The target is a bacterial sulfur carrier protein, and the binder is a nanobody. The site spans a face of the target's β-sheet, the adjoining loops, a short helical stretch and the start of the C-terminal tail.

Target sequence: MKLRINGEIREFENNLTNVSELLSALKINSRFVAVELNGKVIYKEDFDKTLIKEGDKVEVVSFVGGG

Starting nanobody: QVQLQESGGGLVMTGGSLRLSCAVSGRIDDNWFFAWFRQAPGKEREFVSGMLAAGSGAYSADSVKDRFTISRDKTKNTVYLQMNSLKPEDTAVYYCAALRISEASSLDSPSSYAYWGQGTQVTVSS

The two are predicted to dock like this:
């Protein structure tokens, strides 16, 4: 599966189903993450139920830690 | 484009409470994130608390998470920081800041924020 993540094409060995699986595949363990899928903000409570597809455009911004 | 103005700072005793306000002017949609930062004398600005403009998804730094609460009144276009159980180490200038999610590299780095208020002083005496 190929996605555009933060402006760069990323390829994943497995097909990802939803935003939660994407965040796990990106190894994001942040205390908080903001996600924008195809220009729309996705809230944390919707991560598990927001489907993704080949070629989707995702912006992911999180806490880096310590500022 | 977007302008921020803080108010509500002051002098308070240890254990006291204050509520900071940040008046937001300009066009805001759901793709914005608002944050409070603070800067004590001789220290770097540090993230305190932040939230998505839509009102869901708020987060506070570990040092304040049980004592400070960020909120927003969409009708008044105002962001708040409720500060309870204040300690002398909370003494700082508090800044309101805003970013667009698509334009940021991090949520807790001051360099990711394009818009800042002028700051409001909070002093907690023992």
């Amino acid at each position: 599966m190929k996605l555009r993540i933060n402006g760069e094409i990323r390829e994943f060995e497995n097909n990802l189903t939803n935003v939660s699986e994407l965040l796990s595949a990106l190894k994001i363990n942040s205390r908080f993450v903001a996600v924008e899928l195809n220009g729309k903000v996705i809230y944390k409570e919707d991560f598990d139920k927001t489907l993704i597809k080949e070629g989707d455009k995702v912006e992911v911004v999180s806490f880096v830690g310590g500022g | 484009q977007v302008q921020l103005q803080e108010s509500g700072g002051g002098l308070v005793m240890t254990g006291g409470s204050l509520r900071l306000s940040c008046a937001v002017s300009g066009r805001i949609d759901d793709n914005w994130f608002f944050a409070w930062f603070r800067q004590a004398p001789g220290k770097e600005r540090e993230f305190v608390s932040g939230m998505l403009a839509a009102g869901s998804g708020a987060y506070s730094a570990d040092s304040v998470k049980d004592r400070f609460t960020i909120s927003r009144d969409k009708t008044k276009n105002t962001v708040y920081l409720q500060m309870n159980s204040l300690k002398p180490e909370d003494t700082a200038v508090y800044y309101c800041a805003a970013l667009r999610i698509s334009e940021a590299s991090s949520l807790d780095s001051p360099s990711s924020y394009a818009y800042w208020g002028q700051g409001t002083q909070v002093t907690v005496s023992s």

All structures and outcomes here were computed, and no affinity was measured. Numbering runs sequentially along each chain, without an antibody scheme. Each round altered the parent, the best design up to that point. Replaced residues are always the nanobody's, and the residues they touch are the target's.

The first round changed CDR2 glycine 57 to leucine and tyrosine 59 to glutamine. Gly57 had grazed Phe32, while Tyr59 lay against Arg31, Phe32 and Phe63. Predicted binding under this pair was impaired. No reliable pose emerged; glutamine may have covered the two phenylalanines poorly, or leucine may have crowded the loop.

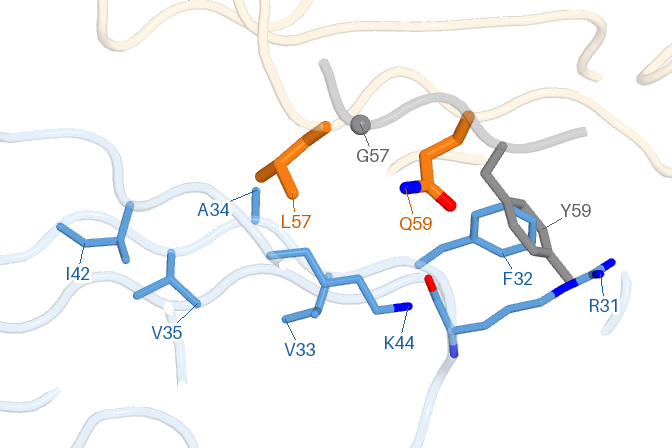
Tyrosine 59 to glutamine and glycine 57 to leucine near target Arg31 and Phe32, with old side chains gray, new ones orange and target residues blue. Dashes in these pictures mark polar contacts in a single prediction; the description keeps to bonds found in a majority of the models.

Next came asparagine 31 to methionine in CDR1 and aspartate 108 to leucine in CDR3. Asn31 had hydrogen-bonded to the Gly39 backbone, and Asp108 to the backbone of Val64 and Gly65 while resting on Phe63. The variant showed sharply reduced binding in the prediction. It could not be placed with confidence, perhaps because two polar anchors became hydrophobic at once.

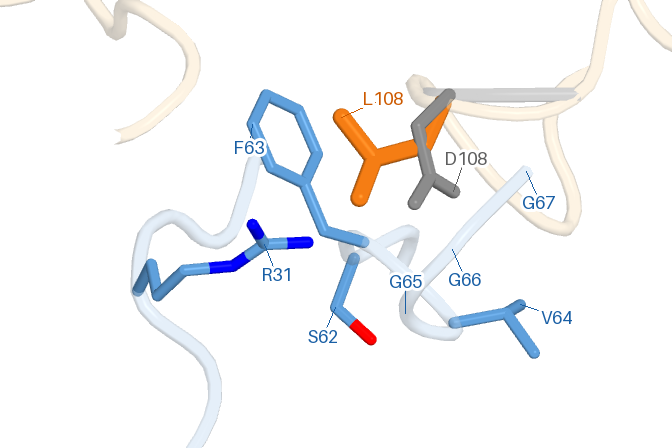
Aspartate 108 to leucine, overlaid on the parent's pose, beside target Phe63, Val64 and Gly65.

Round three took phenylalanine 33 to glycine, leucine 52 to alanine and tyrosine 59 to serine. All three had touched Phe32, with Leu52 also reaching Tyr43, and Tyr59 reaching Arg31 and Phe63. Modelled engagement with the target faded badly. No dependable complex formed, plausibly because so much of the nonpolar surface around Phe32 was gone.

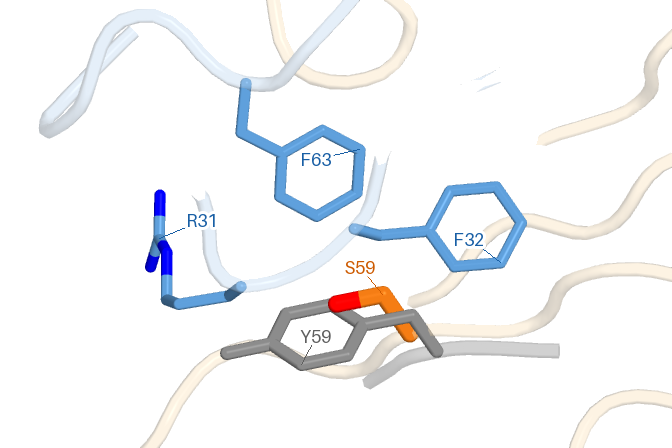
Tyrosine 59 to serine, overlaid on the parent's pose, with target Arg31, Phe32 and Phe63.

Round four changed only alanine 54 to glycine, at a CDR2 position that pressed on Tyr43. This replacement was a large improvement for predicted binding, and the variant became the parent. Gly54 hardly met Tyr43, so the gain probably came from relieved crowding or from a backbone conformation that glycine adopts more easily.

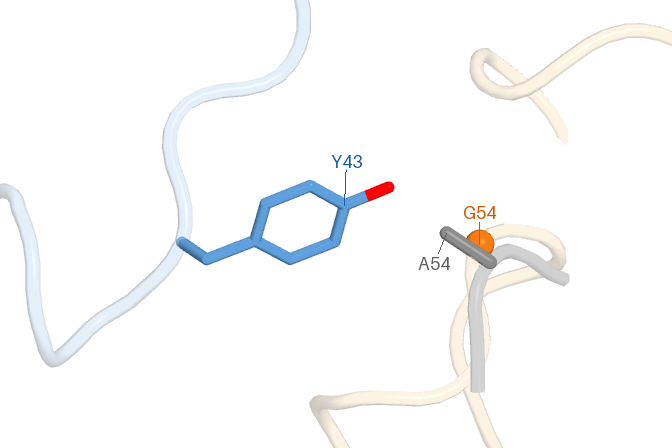
Alanine 54 to glycine beside target Tyr43.

Round five combined asparagine 31 to isoleucine, alanine 58 to valine and tyrosine 59 to isoleucine. In this parent, Asn31 bonded to Gly39 and touched Val41, Ala58 brushed Phe32, and Tyr59 had added a hydrogen bond to Arg31 to its packing. With these replacements, computed affinity fell steeply. The pose was uncertain, and although the lost hydrogen bonding was a candidate cause, no single change could be blamed.

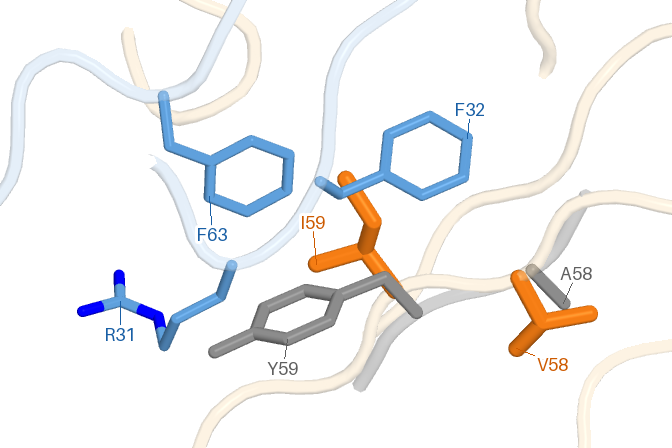
Tyrosine 59 to isoleucine and alanine 58 to valine, overlaid on the parent's pose, near target Arg31, Phe32 and Phe63.

Phenylalanine 33 to valine, glycine 57 to glutamate and aspartate 108 to tyrosine followed. Phe33 had leaned on Phe32, Gly57 had skimmed it, and Asp108 had held the tail's backbone. Predicted binding was severely impaired, with no credible pose. Less cover for Phe32, a charge beside it and a bulky ring at the tail could each have contributed.

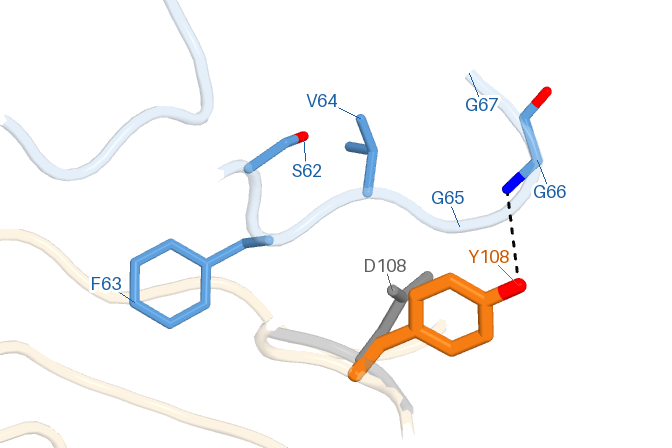
Aspartate 108 to tyrosine alongside target Phe63, Val64 and Gly65.

Round seven changed serine 106 to asparagine, where CDR3 rested on Val64. The variant showed reduced binding in the model. Asn106 still touched Val64, so the contacts did not explain the loss.

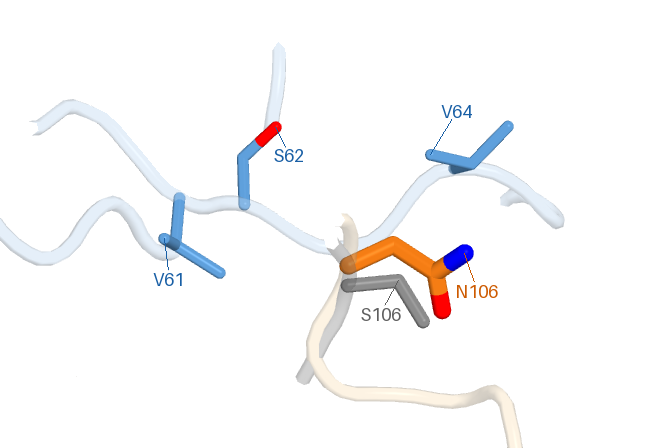
Serine 106 to asparagine near target Val61, Ser62 and Val64.

Round eight brought glycine 54 to aspartate, serine 56 to glycine and leucine 107 to tyrosine. Gly54 had grazed Tyr43 and Ser56 had rested on it. Leu107 had sat among Phe32, Val61, Ser62 and Phe63, bonding main chain to main chain with Ser62. Predicted engagement dropped sharply, and no pose could be trusted. Either enlarged side chain might have been too big for its place.

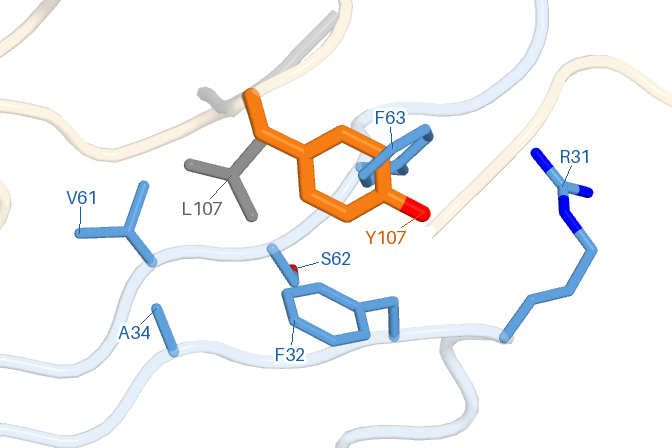
Leucine 107 to tyrosine, overlaid on the parent's pose, among target Phe32, Val61, Ser62 and Phe63.

Round nine paired tyrosine 59 to isoleucine with proline 110 to valine. Tyr59 had bonded to Arg31 and covered Phe32 and Phe63; Pro110 made no lasting contact. The pair was an improvement for predicted binding and was carried forward. Ile59 kept the packing without the hydrogen bond, Val110 stayed off the target, and the backbone of nanobody Ser60 now bonded to Arg31. In CDR3, Leu107 traded Phe63 for Ala34, and Asp108 gained packing on Val64 as Ser106 lost it. The nanobody seemed to have reseated, though either replacement could have earned the gain. Isoleucine 59 alone was therefore unlikely to explain round five.

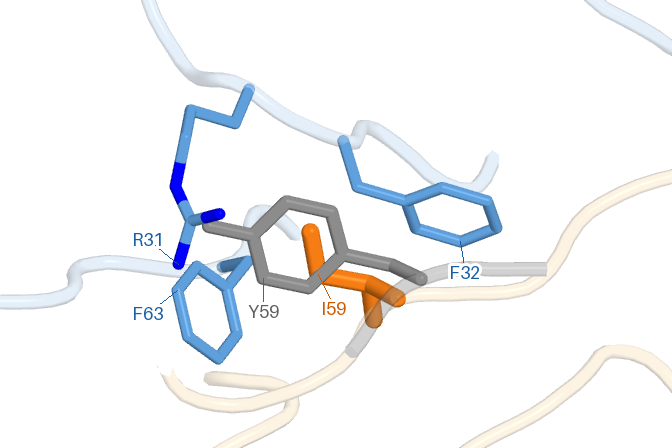
Tyrosine 59 to isoleucine against target Arg31, Phe32 and Phe63.

Round ten tried serine 56 to glycine and isoleucine 59 to tyrosine. Ser56 had been touching Tyr43 and hydrogen-bonding to Glu45, and Ile59 covering Arg31, Phe32 and Phe63. With this pair, modelled affinity fell. Gly56 lost the Glu45 bond and most of the Tyr43 contact. Tyr59 regained its bond to Arg31, but nanobody Ser60 lost its own, and Ser106 and Leu107 returned to their earlier contacts. Since Val110 remained, position 59 probably governed that seating, although the cost may have been shared with position 56.

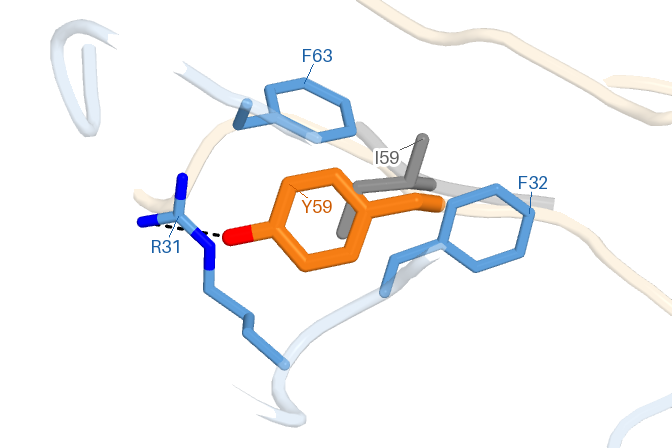
Isoleucine 59 to tyrosine with target Arg31, Phe32 and Phe63.

Aspartate 108 to isoleucine was then tested alone. Asp108 had lain on Phe63 and Val64 and bonded to the backbone of Val64 and Gly65. Computed binding was greatly impaired, leaving no convincing pose. A carboxylate can accept hydrogen bonds from exposed backbone amides and isoleucine's side chain cannot, which could also account for the leucine and tyrosine variants.

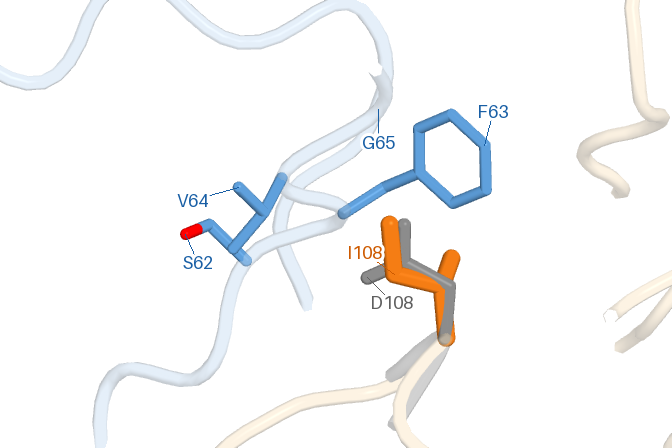
Aspartate 108 to isoleucine, overlaid on the parent's pose, beside target Phe63, Val64 and Gly65.

Round twelve changed aspartate 30 to serine and leucine 107 to phenylalanine. Asp30 had only brushed Val41 and Tyr43, whereas Leu107 nestled among Phe32, Ala34, Val61 and Ser62. The variant showed much weaker predicted binding and no settled pose. A rigid ring at 107 may have overfilled that hollow, though the serine could not be excluded.

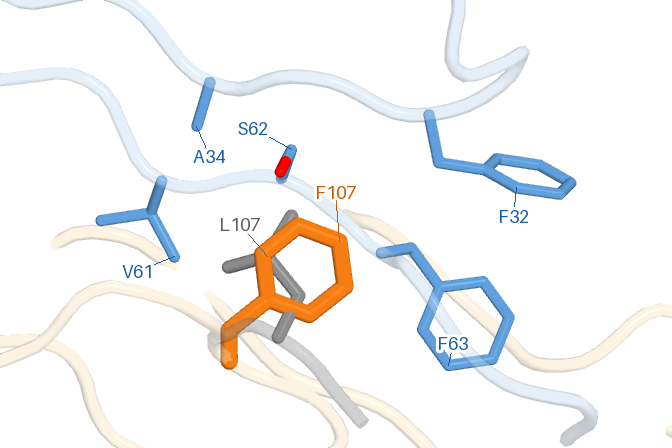
Leucine 107 to phenylalanine among target Phe32, Ala34, Val61 and Ser62.

Round thirteen took glycine 54 to tryptophan, at the glancing contact with Tyr43. Modelled engagement faded drastically. No reliable complex was found, suggesting that the loop could not accommodate an indole there.

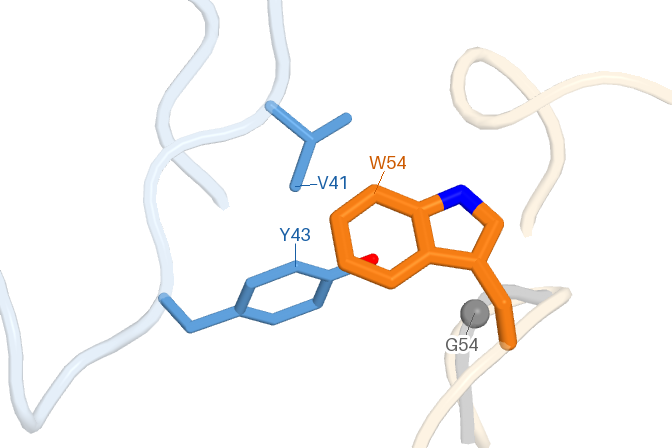
Glycine 54 to tryptophan, overlaid on the parent's pose, near target Val41 and Tyr43.

Asparagine 31 to tyrosine, phenylalanine 33 to histidine and alanine 104 to valine came next. The old residues had met the Gly39 backbone, Phe32 and Val61, respectively. Together these were a major setback for predicted binding. The pose was unresolved; added bulk at 31 or 104, or a more polar ring against Phe32, might have been responsible.

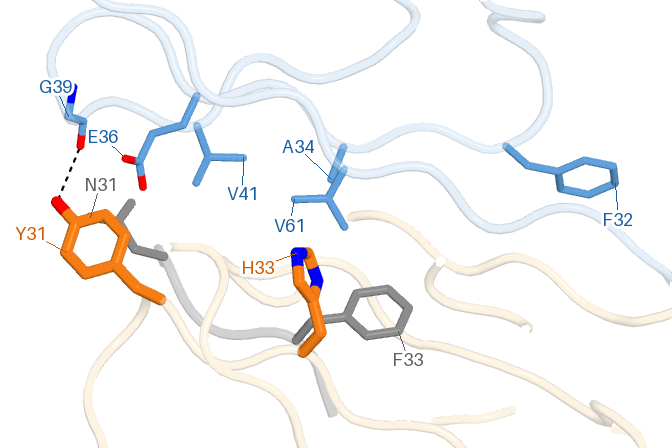
Asparagine 31 to tyrosine and phenylalanine 33 to histidine near target Phe32, Glu36 and Gly39.

Round fifteen changed glycine 54 to alanine, again where the loop skimmed Tyr43. With this replacement, computed affinity fell a long way. Ala54 pressed on Tyr43, but nanobody Leu52 lost that ring, Ser56 lost its bond to Glu45, and Leu107 left Ala34. One methyl group apparently displaced several other contacts, consistent with the larger residues tried here.

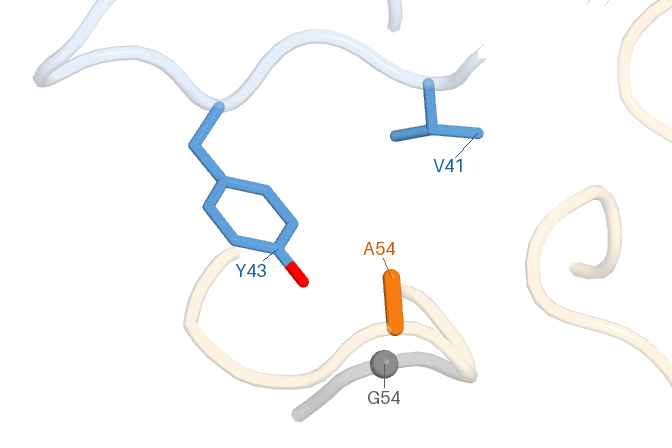
Glycine 54 to alanine beside target Val41 and Tyr43.

Round sixteen altered CDR1, with aspartate 30 to tyrosine and asparagine 31 to threonine. Asp30 had grazed Val41 and Tyr43, and Asn31 had bonded to Gly39. Predicted binding was heavily impaired, and the placement was doubtful. Threonine may have been too short to reach Gly39, or tyrosine too large for position 30.

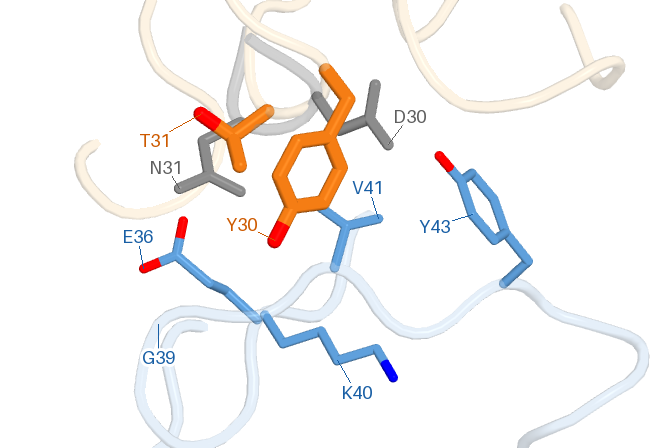
Aspartate 30 to tyrosine and asparagine 31 to threonine, overlaid on the parent's pose, near target Gly39, Val41 and Tyr43.

Round seventeen combined serine 56 to threonine, isoleucine 59 to valine and isoleucine 101 to valine. Ser56 had engaged Tyr43 and Glu45, Ile59 had met Arg31 and both phenylalanines, and Ile101 had covered Ala34. The variant showed essentially unchanged binding in the prediction, and the parent was kept. Thr56 drew back from both partners and Val59 lost Arg31, while Val101 retained Ala34. New contacts from nanobody Asn31 and Leu52 to Val41 may have compensated.

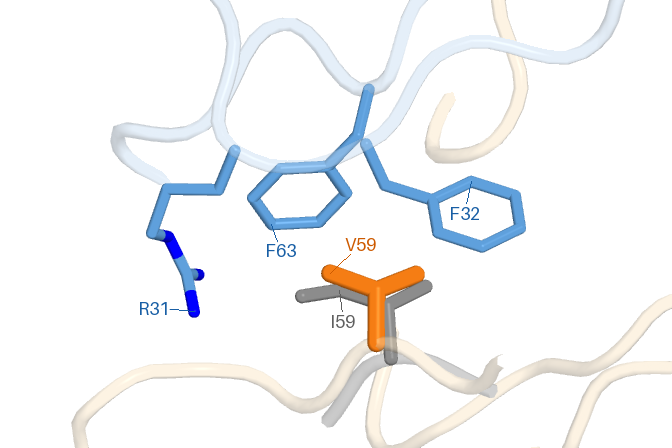
Isoleucine 59 to valine with target Arg31, Phe32 and Phe63.

Round eighteen introduced aspartate 30 to glutamate, tryptophan 32 to tyrosine and alanine 58 to threonine. Asp30 had lightly touched Val41 and Tyr43, Trp32 had no steady partner, and Ala58 had brushed Phe32. Predicted engagement strengthened, and all three passed into the new parent. Glu30 hydrogen-bonded to Tyr43, while Tyr32 and Thr58 remained as peripheral as their predecessors. Glutamate's extra reach was a plausible reason, but was not tested alone.

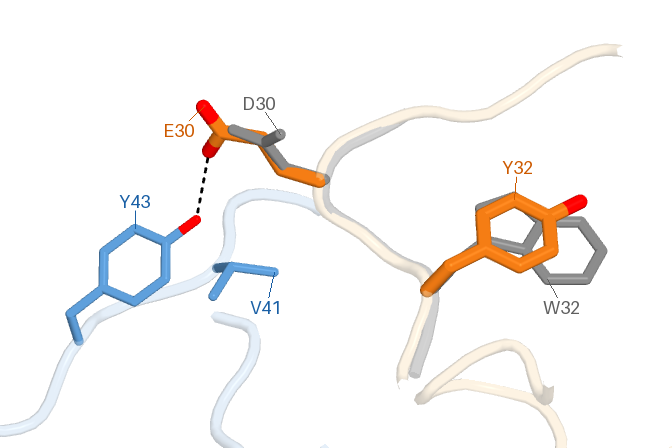
Aspartate 30 to glutamate and tryptophan 32 to tyrosine near target Val41 and Tyr43.

Round nineteen changed threonine 58 to histidine, serine 102 to asparagine and aspartate 108 to serine. Thr58 had skimmed Phe32, Ser102 had touched Glu59, and Asp108 had gripped the tail. The set was a large setback for modelled binding, with no trustworthy pose. Short, uncharged serine may have failed to replace the carboxylate, though the other changes could also have mattered.

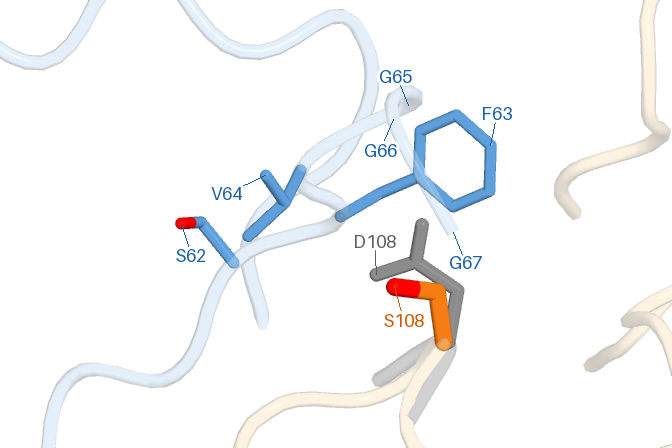
Aspartate 108 to serine, overlaid on the parent's pose, beside target Phe63, Val64 and Gly65.

The best design was thus that of round eighteen, carrying Glu30, Tyr32, Gly54, Thr58, Ile59 and Val110. It had a confidently modelled interface and was predicted to bind far better than the starting nanobody.

Best design: QVQLQESGGGLVMTGGSLRLSCAVSGRIDENYFFAWFRQAPGKEREFVSGMLAGGSGTISADSVKDRFTISRDKTKNTVYLQMNSLKPEDTAVYYCAALRISEASSLDSVSSYAYWGQGTQVTVSS

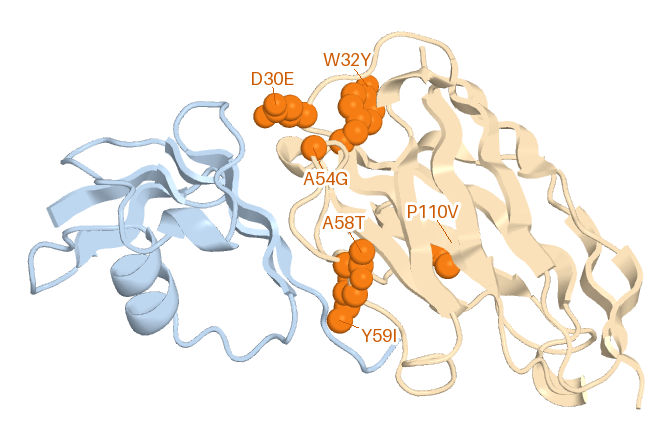
The whole final complex, with the target pale blue, the nanobody pale orange and side chains that differ from the start as orange spheres.

The predictions favored a hydrophobic center ringed by polar anchors. Nanobody Phe33, Leu52, Ile59 and Leu107 surrounded target Phe32, while Phe47 and Ile59 covered Phe63 and Ile101 covered Ala34. At the rim, nanobody Asp108 bonded to the tail's backbone, Asn31 to Gly39 and Glu36, Glu30 to Tyr43 and Ser56 to Glu45. Target Arg31 met the nanobody's Ser60 backbone and formed a salt bridge with its Asp62, though the like charge of its Lys65 lay close.

The clearest preferences, each tested singly, were for glycine at 54, aspartate over isoleucine at 108 and serine over asparagine at 106. Combined replacements pointed more tentatively to a branched aliphatic residue at 59, leucine at 107, asparagine at 31 and glutamate at 30. The predictions argued against any side chain at 54, aromatic bulk at 107, stripping the nonpolar cover from target Phe32, and exchanging the backbone-binding polar groups for hydrophobic ones.